# Side-chain recognition between a minibinder and an aminoglycoside phosphotransferase

The target, an aminoglycoside phosphotransferase from Bacillales: MTQPEQEEQLTGGNVSDVSRIGDTVRREQKPDSERIHRLLHHLEKRGFTGSSRFLGIDAQNREIVSYIEGEAGNYPLQPYMRSDIVLEETARLLRAYHEAAADFPIPNEWQPLDGTPEPLELICHNDFAVYNVIFQNERPVGIIDFDVAAPGPRIWDIAYTMYTFVPLSRHQMTAEGETRFYDAVEDQEQIRRRVKLFLSAYGEPELQGDLYGTVLLRVEALIKTIHRKAAEGDIAFQRMVDEGHVTHYEQEIDFLKREGADWFR

The starting binder, 82 residues long: SISSLIRAIARGEGLEEALDAIERRLEPGAESSSAIARALRAVRNQKASENRDEEHRQALSHSLMHFFRNAERGYVVLPEPR

Predicted complex (target, then binder):
């Protein structure tokens, strides 16, 4: 009989109770974990290969999910992660997720997050962003972190994916770790081109007219959640305010109002 | 701790000791070590630019927040001490 594989704590023990055993990850369950497990199972049944699979509950009542091999799009990003090819393939991955999720019945108890517009078409990932995408051989193959998944329209996910991947943000970190701010002379035409490229690869080029307003609403929604949770006394969200994250997103909104409308015409 | 590093980056205090402690845990060439090495380079580049304004500091802090949240959620593996 083989020896059990050694359990390895992934975060150094001080931040979370996540560990890896072989090709699987163990994680402490949350009150809403069960609905995420049902979604992951549904995605697997529909043939979506981009998400972790839910594999069960261990003897310590932790959830077991499959590990997606590869590297995450952690900042500072590598140059290939900003390429047109990665942009197009990420759009196709998001479309594949939405197609697999489209017929998942939305449970009554699963409410949309702050600021989410109608219609509630499917369970949006709500964080389908470069730092949650897994790459193999310089190609996007997976998406992690369904913790904030909630009902919403497809365009809600599209807006946030583009915000991090085009990107539509006021600044970006270079591969060398320097902060580079938007420059209309250098960036404006590239952003217009990449917006169209993403929508074409996703298969809905006509959404371009609705995207600018949706991107603004999407960044505003981040602020709404932070304010609500901080006002409710959540220490982590109060700390986010103290560390300047609301100010950061306010600056992003101001930037998008000044520069962003033209990118979507 | 990772939380202590995030707070040090945001405040610019005790950062050198925290960076050195993490750097001693890195193994050259490992995929996870490469991502951590890139993040450490970003922090050192900000520090080398002593007169960086508040906008640069906020931008770095926000980008690294996402990196460390992935570590907290188990999607980034910290290297073990050598």
């Amino acid at each position: 009989m083989t020896q059990p594989e050694q359990e390895e704590q992934l975060t150094g023990g001080n931040v979370s109770d996540v560990s890896r055993i072989g090709d699987t990850v163990r994680r402490e369950q949350k009150p809403d974990s069960e609905r995420i497990h049902r979604l992951l199972h549904h995605l697997e049944k529909r043939g979506f290969t981009g998400s972790s699979r839910f594999l069960g509950i261990d003897a310590q009542n932790r959830e077991i999910v499959s590990y997606i091999e590869g590297e995450a799009g952690n900042y500072p990003l590598q140059p290939y992660m900003r390429s047109d090819i990665v942009l197009e393939e990420t759009a196709r991955l998001l479309r594949a997720y939405h197609e697999a999720a489209a017929d998942f019945p939305i449970p009554n108890e699963w409410q949309p997050l702050d600021g989410t517009p109608e219609p509630l078409e499917l369970i949006c990932h709500n964080d389908f962003a470069v730092y949650n995408v897994i790459f193999q051989n310089e190609r996007p193959v997976g998406i992690i972190d369904f913790d904030v998944a909630a009902p919403g329209p497809r365009i809600w996910d599209i807006a946030y994916t583009m915000y991090t991947f085009v990107p539509l943000s006021r600044h970006q970190m270079t591969a060398e770790g320097e902060t580079r701010f938007y420059d209309a002379v250098e960036d404006q035409e590239q952003i217009r081109r990449r917006v169209k490229l993403f929508l074409s690869a996703y298969g809905e080029p006509e959404l371009q007219g609705d995207l600018y307003g949706t991107v603004l609403l999407r960044v505003e929604a981040l602020i709404k959640t932070i304010h609500r949770k901080a006002a409710e006394g959540d220490i982590a969200f109060q700390r986010m305010v103290d560390e300047g994250h609301v100010t950061h997103y306010e600056q992003e909104i101001d930037f998008l109002k000044r520069e962003g409308a033209d990118w979507f015409r | 701790s990772i939380s202590s590093l995030i707070r040090a980056i945001a405040r610019g205090e005790g950062l050198e000791e925290a960076l050195d402690a993490i750097e001693r845990r890195l193994e050259p060439g490992a995929e996870s070590s490469s991502a951590i090495a890139r993040a450490l380079r970003a922090v050192r580049n900000q520090k080398a630019s002593e007169n960086r304004d508040e906008e640069h500091r906020q931008a770095l802090s926000h980008s690294l927040m996402h990196f460390f949240r992935n570590a907290e959620r188990g999607y980034v593996v910290l290297p073990e001490p050598r």

The site combined the target's loop around N74–Q78, its acidic D145, the stretch from R170 to F181 and the helix bearing H245, H248 and Y249. The binder approached mainly through helices 3 and 4 and the loop that follows them.

All structures and binding effects described here were predicted by computer, not measured at the bench. Each design was built from, and compared with, the best so far, called the incumbent.

## 1. L5Q

With L5Q, the modelled interface improved. Neither leucine nor glutamine at this helix 1 position made steady contact with the target. Elsewhere, binder Y75 gained packing against target A72 and a backbone hydrogen bond to target N74, so any benefit was presumably indirect. This design became the incumbent.

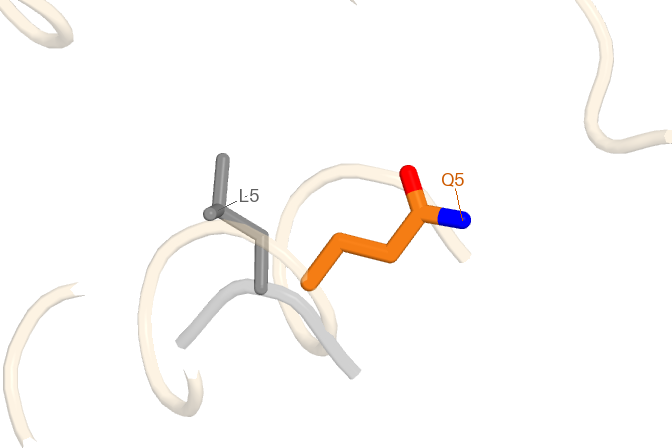
L5Q, with the old binder overlaid on the new pose and no target residue near enough to draw; close-ups show old side chains gray, new ones orange and target residues blue. The close-ups each come from a single predicted structure, whose polar contacts are dashed; a bond that most other predictions lack is treated as absent in the text.

## 2. E31K/G74M/Y75V

The E31K/G74M/Y75V design came out far behind in the prediction, with no reliable binding geometry. In the incumbent, helix 2 residue E31 lay near the like-charged target E71. In the binder's loop, G74 made a backbone hydrogen bond to target Y67, while Y75 rested against target Y67, A72, I134 and I144. Disturbing this loop was a plausible cause, but the three substitutions could not be separated.

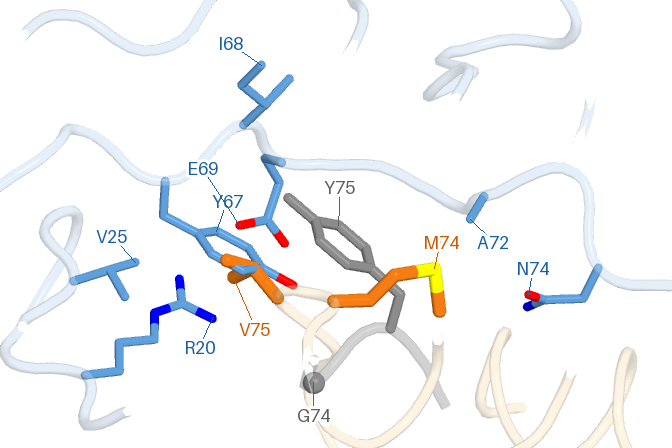
Y75V and G74M, overlaid on the earlier pose, with target Y67, I68, A72 and N74.

## 3. Y75I

Y75I alone was predicted to diminish binding sharply, and the binder could no longer be placed with confidence. Besides its packing, the tyrosine had hydrogen-bonded to the backbone of target I68. Isoleucine is hydrophobic but lacks the flat ring and hydroxyl, suggesting that this niche needed more than a nonpolar group.

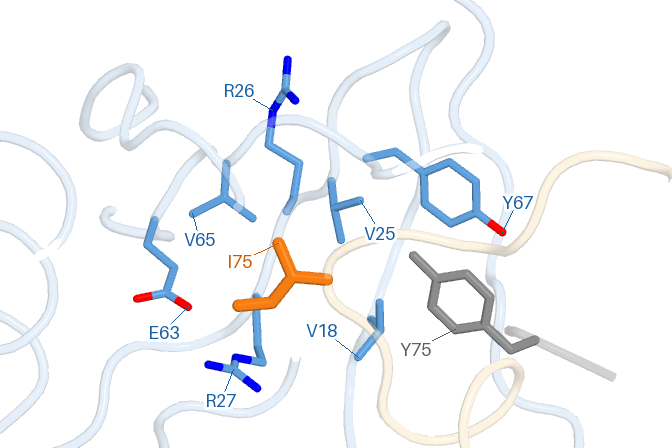
Y75I, overlaid on the earlier pose, with target V18, V25, V65 and Y67.

## 4. A42G/F67P/R69S

The modelled interface deteriorated severely with A42G/F67P/R69S, leaving the docking uncertain. Binder A42, in helix 3, had lain against target M173 and G177. In helix 4, F67 had only grazed target N74 and Y75, whereas R69 had formed a salt bridge with target D145. Serine cannot supply that charge, and glycine and proline both tend to destabilize helices, so any of the three could have contributed.

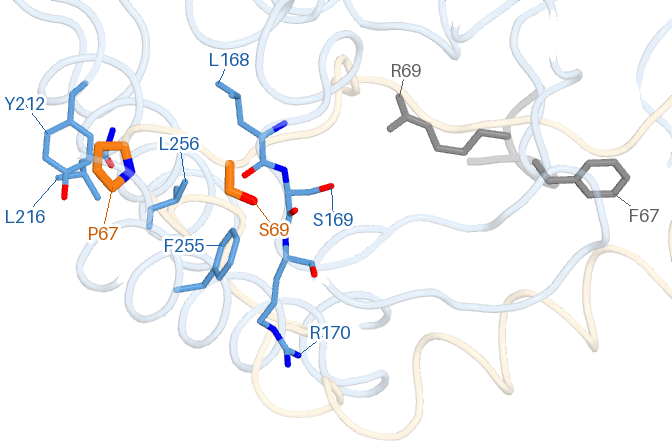
F67P and R69S, overlaid on the earlier pose, with target L168, R170, Y212 and F255.

## 5. E31Y

E31Y fell far behind in the prediction and yielded no dependable pose. Removing the binder's glutamate from beside target E71 might have been expected to relieve repulsion, so the contacts did not explain this result.

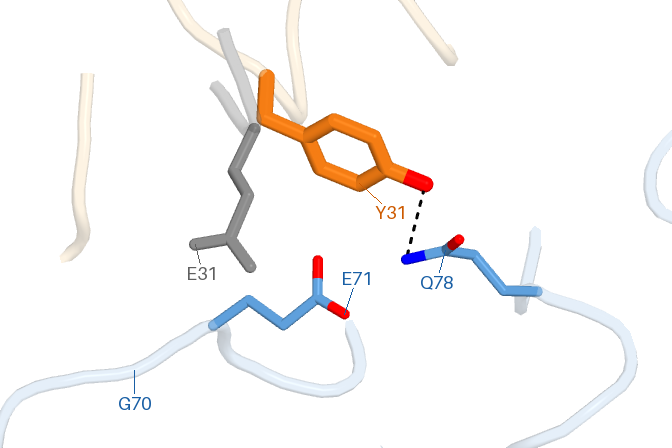
E31Y with target G70, E71 and Q78.

## 6. R73K

R73K was predicted to boost binding. At this helix 4 position, lysine preserved the arginine's hydrogen bond to target N132 and its packing and salt bridge with target D145. Binder R41 also gained a hydrogen bond to the backbone of target A175. The smaller charged group may have fitted more easily while still complementing the aspartate. The substitution was carried forward.

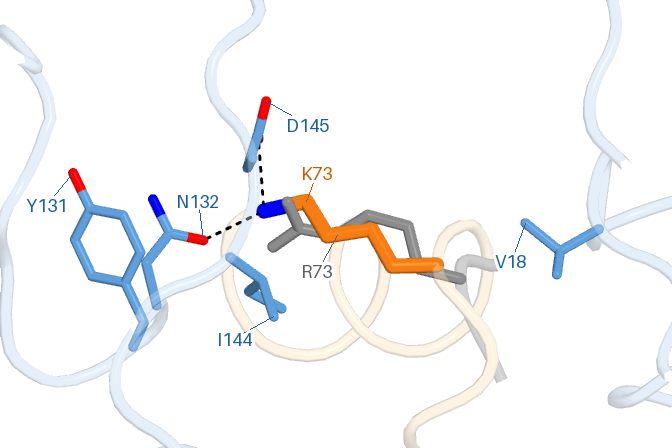
R73K with target Y131, N132, I144 and D145.

## 7. G74F

G74F made the modelled interface deteriorate greatly, and no trustworthy placement emerged. The binder's glycine had only brushed target L10 and Y67. Glycine needs little room and permits backbone angles that other residues resist, so phenylalanine may have crowded the site or distorted the loop next to binder Y75.

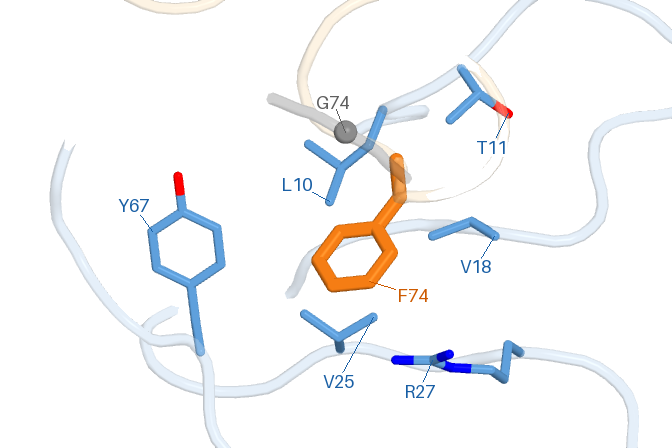
G74F with target L10, T11, V18 and Y67.

## 8. Y75S

The prediction put Y75S far behind the incumbent. The binder shifted, and its serine made only glancing contact with target A72 and I144, losing the tyrosine's packing on target Y67 and I134 and its hydrogen bonds. Since neither isoleucine nor a small hydroxyl-bearing residue could stand in, the tyrosine's size and shape probably mattered.

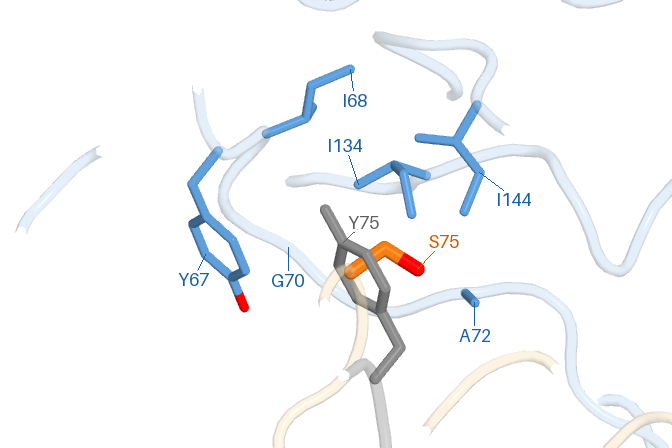
Y75S with target Y67, I68, A72, I134 and I144.

## 9. R38S

R38S was predicted to diminish binding. From helix 3, the arginine had hydrogen-bonded to the backbone of target N74 and P76 and lain against P76 and Q78. Serine kept only the P76 contact, probably being too short to reach the backbone carbonyls. New salt bridges from binder R69 to target D127 and D145 apparently did not compensate.

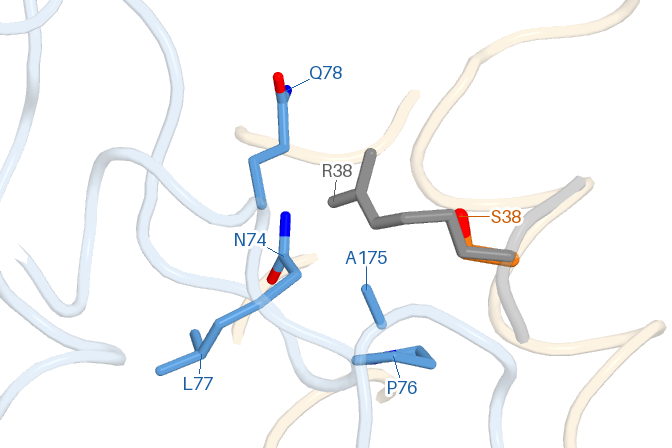
R38S with target N74, P76, Q78 and A175.

## 10. K73H

Under K73H, the modelled interface deteriorated drastically and the binder's position became uncertain. Lysine, like arginine before it, had engaged target N132 and D145. Histidine is shorter and mostly uncharged at neutral pH, so this position appeared to need both reach and positive charge.

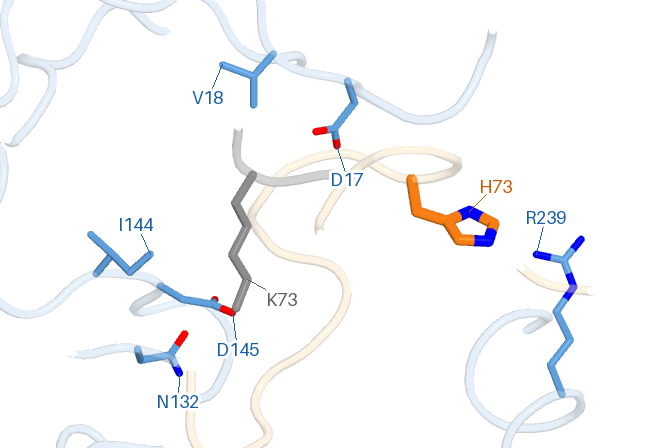
K73H, overlaid on the earlier pose, with target N132, I144 and D145.

## 11. E55Q

E55Q came out behind in the prediction. In helix 4, the glutamate had formed a salt bridge with target R170 and rested on target F181; glutamine retained only a hydrogen bond to R170. Despite gains elsewhere, including a hydrogen bond from binder S61 to target H245, the result suggested that the charge was valuable.

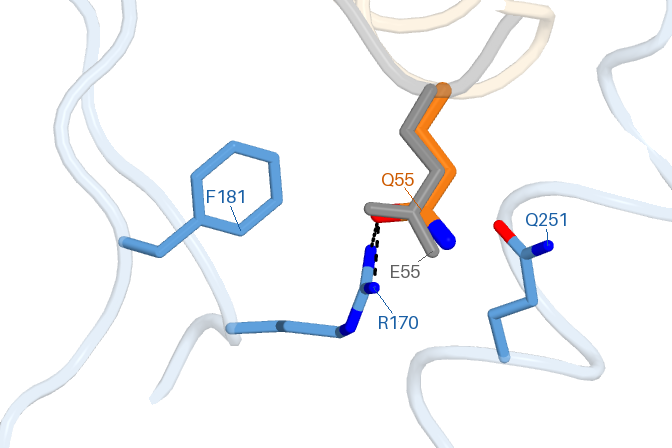
E55Q with target R170, F181 and Q251.

## 12. A71N

A71N was predicted to diminish binding greatly, and no convincing complex resulted. The helix 4 alanine had made only marginal contact with target T11, which explained little. Asparagine is larger and less favorable in helices, and may have unsettled the segment leading to binder K73 and Y75.

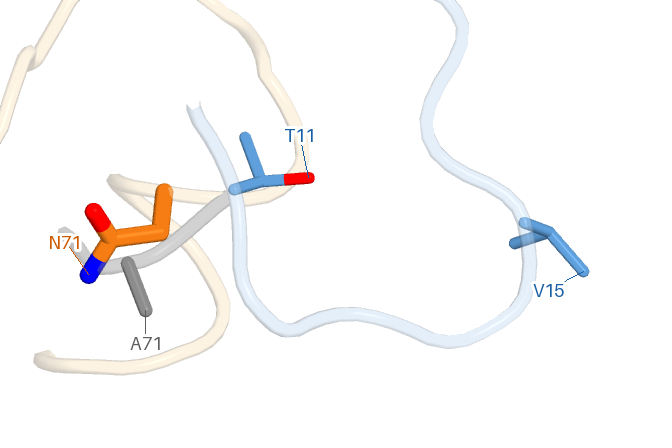
A71N with target T11 and V15.

## 13. N45V

The modelled interface improved with N45V. This helix 3 position exchanged a hydrogen bond to the backbone of target E176 for packing against target G177 and E178. A compact nonpolar group probably suited the surface around that glycine, which has no side chain to shield its backbone. The design became the incumbent despite losing the backbone hydrogen bond between binder Y75 and target N74.

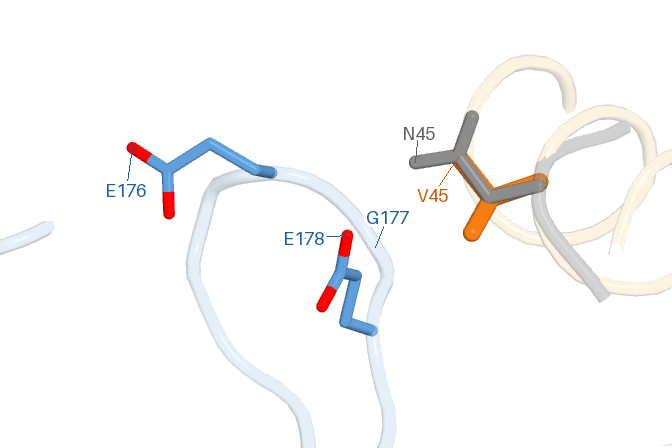
N45V with target E176, G177 and E178.

## 14. R11Y

R11Y left the design behind in the prediction. The helix 1 arginine had no persistent partner on the target, whereas tyrosine reached target A236. Binder R7 also moved away from the like-charged target R239, but binder M65 lost its contact with target M240. These mixed changes gave no clear explanation.

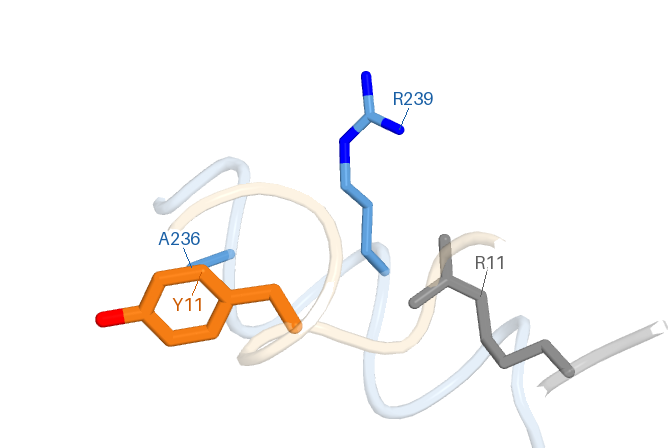
R11Y, with the old binder overlaid on the new pose, beside target A236 and R239.

## 15. H56R

H56R left predicted binding essentially unchanged. Both side chains at this helix 4 position lay against target T179 and F181, suggesting that either could cover that surface. The backbone hydrogen bond from binder Y75 to target N74 returned without evident benefit, and the incumbent stayed in place.

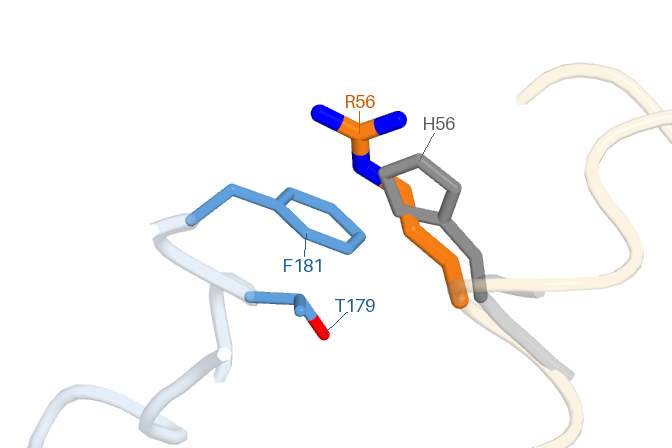
H56R with target T179 and F181.

## 16. Q46L/H56R/H62F

Q46L/H56R/H62F came out far ahead in the prediction. Binder position 46, in helix 3, had no steady target contact before or after, and R56 kept target F181 but lost T179. In helix 4, F62 met the same target residues as the histidine had: H245, H248 and Y249. A less polar ring may have suited this aromatic cluster better. Binder S3 and I6 also gained a hydrogen bond and packing, respectively, with target E243.

Because H56R alone had been neutral, the gain probably involved Q46L, H62F or the combination, but neither was tested singly. All three substitutions were kept.

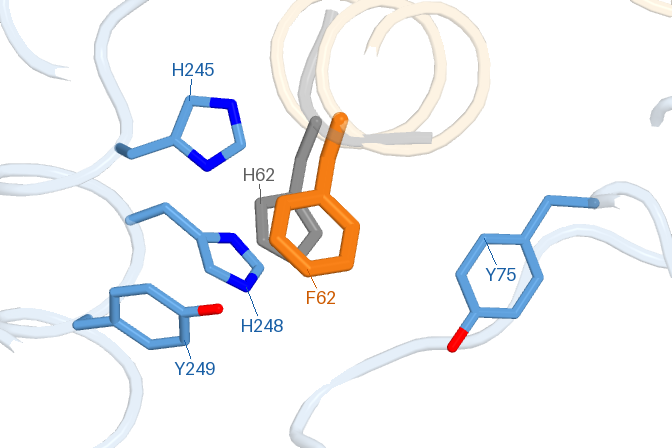
H62F with target Y75, H245, H248 and Y249.

## The resulting binder and what the target favored

The best design overall carried L5Q/N45V/Q46L/H56R/H62F/R73K. It stood far ahead of the starting binder in the prediction, with a confidently modelled interface.

Its sequence: SISSQIRAIARGEGLEEALDAIERRLEPGAESSSAIARALRAVRVLKASENRDEERRQALSFSLMHFFRNAEKGYVVLPEPR

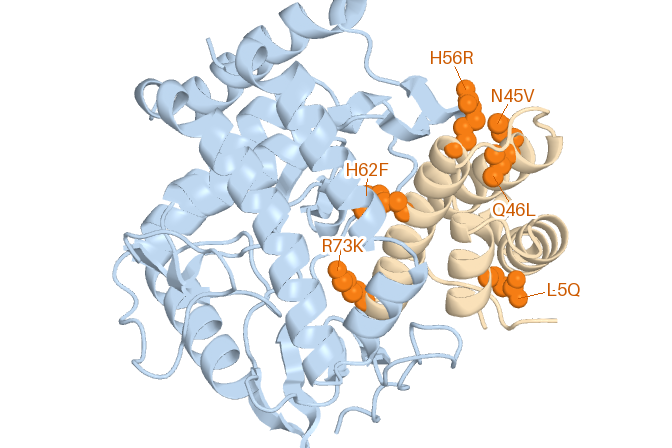
The whole final complex, with the target pale blue, the binder pale orange and side chains that differ from the start as orange spheres.

The predictions favored a tyrosine at binder position 75, set among target Y67, A72, I134 and I144, with glycine before it and alanine at 71. They also favored long polar side chains with suitable charge: lysine at 73, or less well arginine, for target N132 and D145; glutamate at 55 for target R170; and arginine at 38 for the backbone around target P76.

Valine at binder position 45 was preferred against target G177 and E178. Phenylalanine at 62 faced the target's aromatic cluster in the best design, although its own contribution remained unresolved, and position 56 accepted histidine or arginine beside target F181.

The models argued against replacing binder Y75, enlarging G74 or A71, and removing reach or charge at 38, 55 or 73. Tyrosine at 11 or 31 was also disfavored, a reminder that neither adding a contact nor removing an apparent repulsion guaranteed better predicted binding.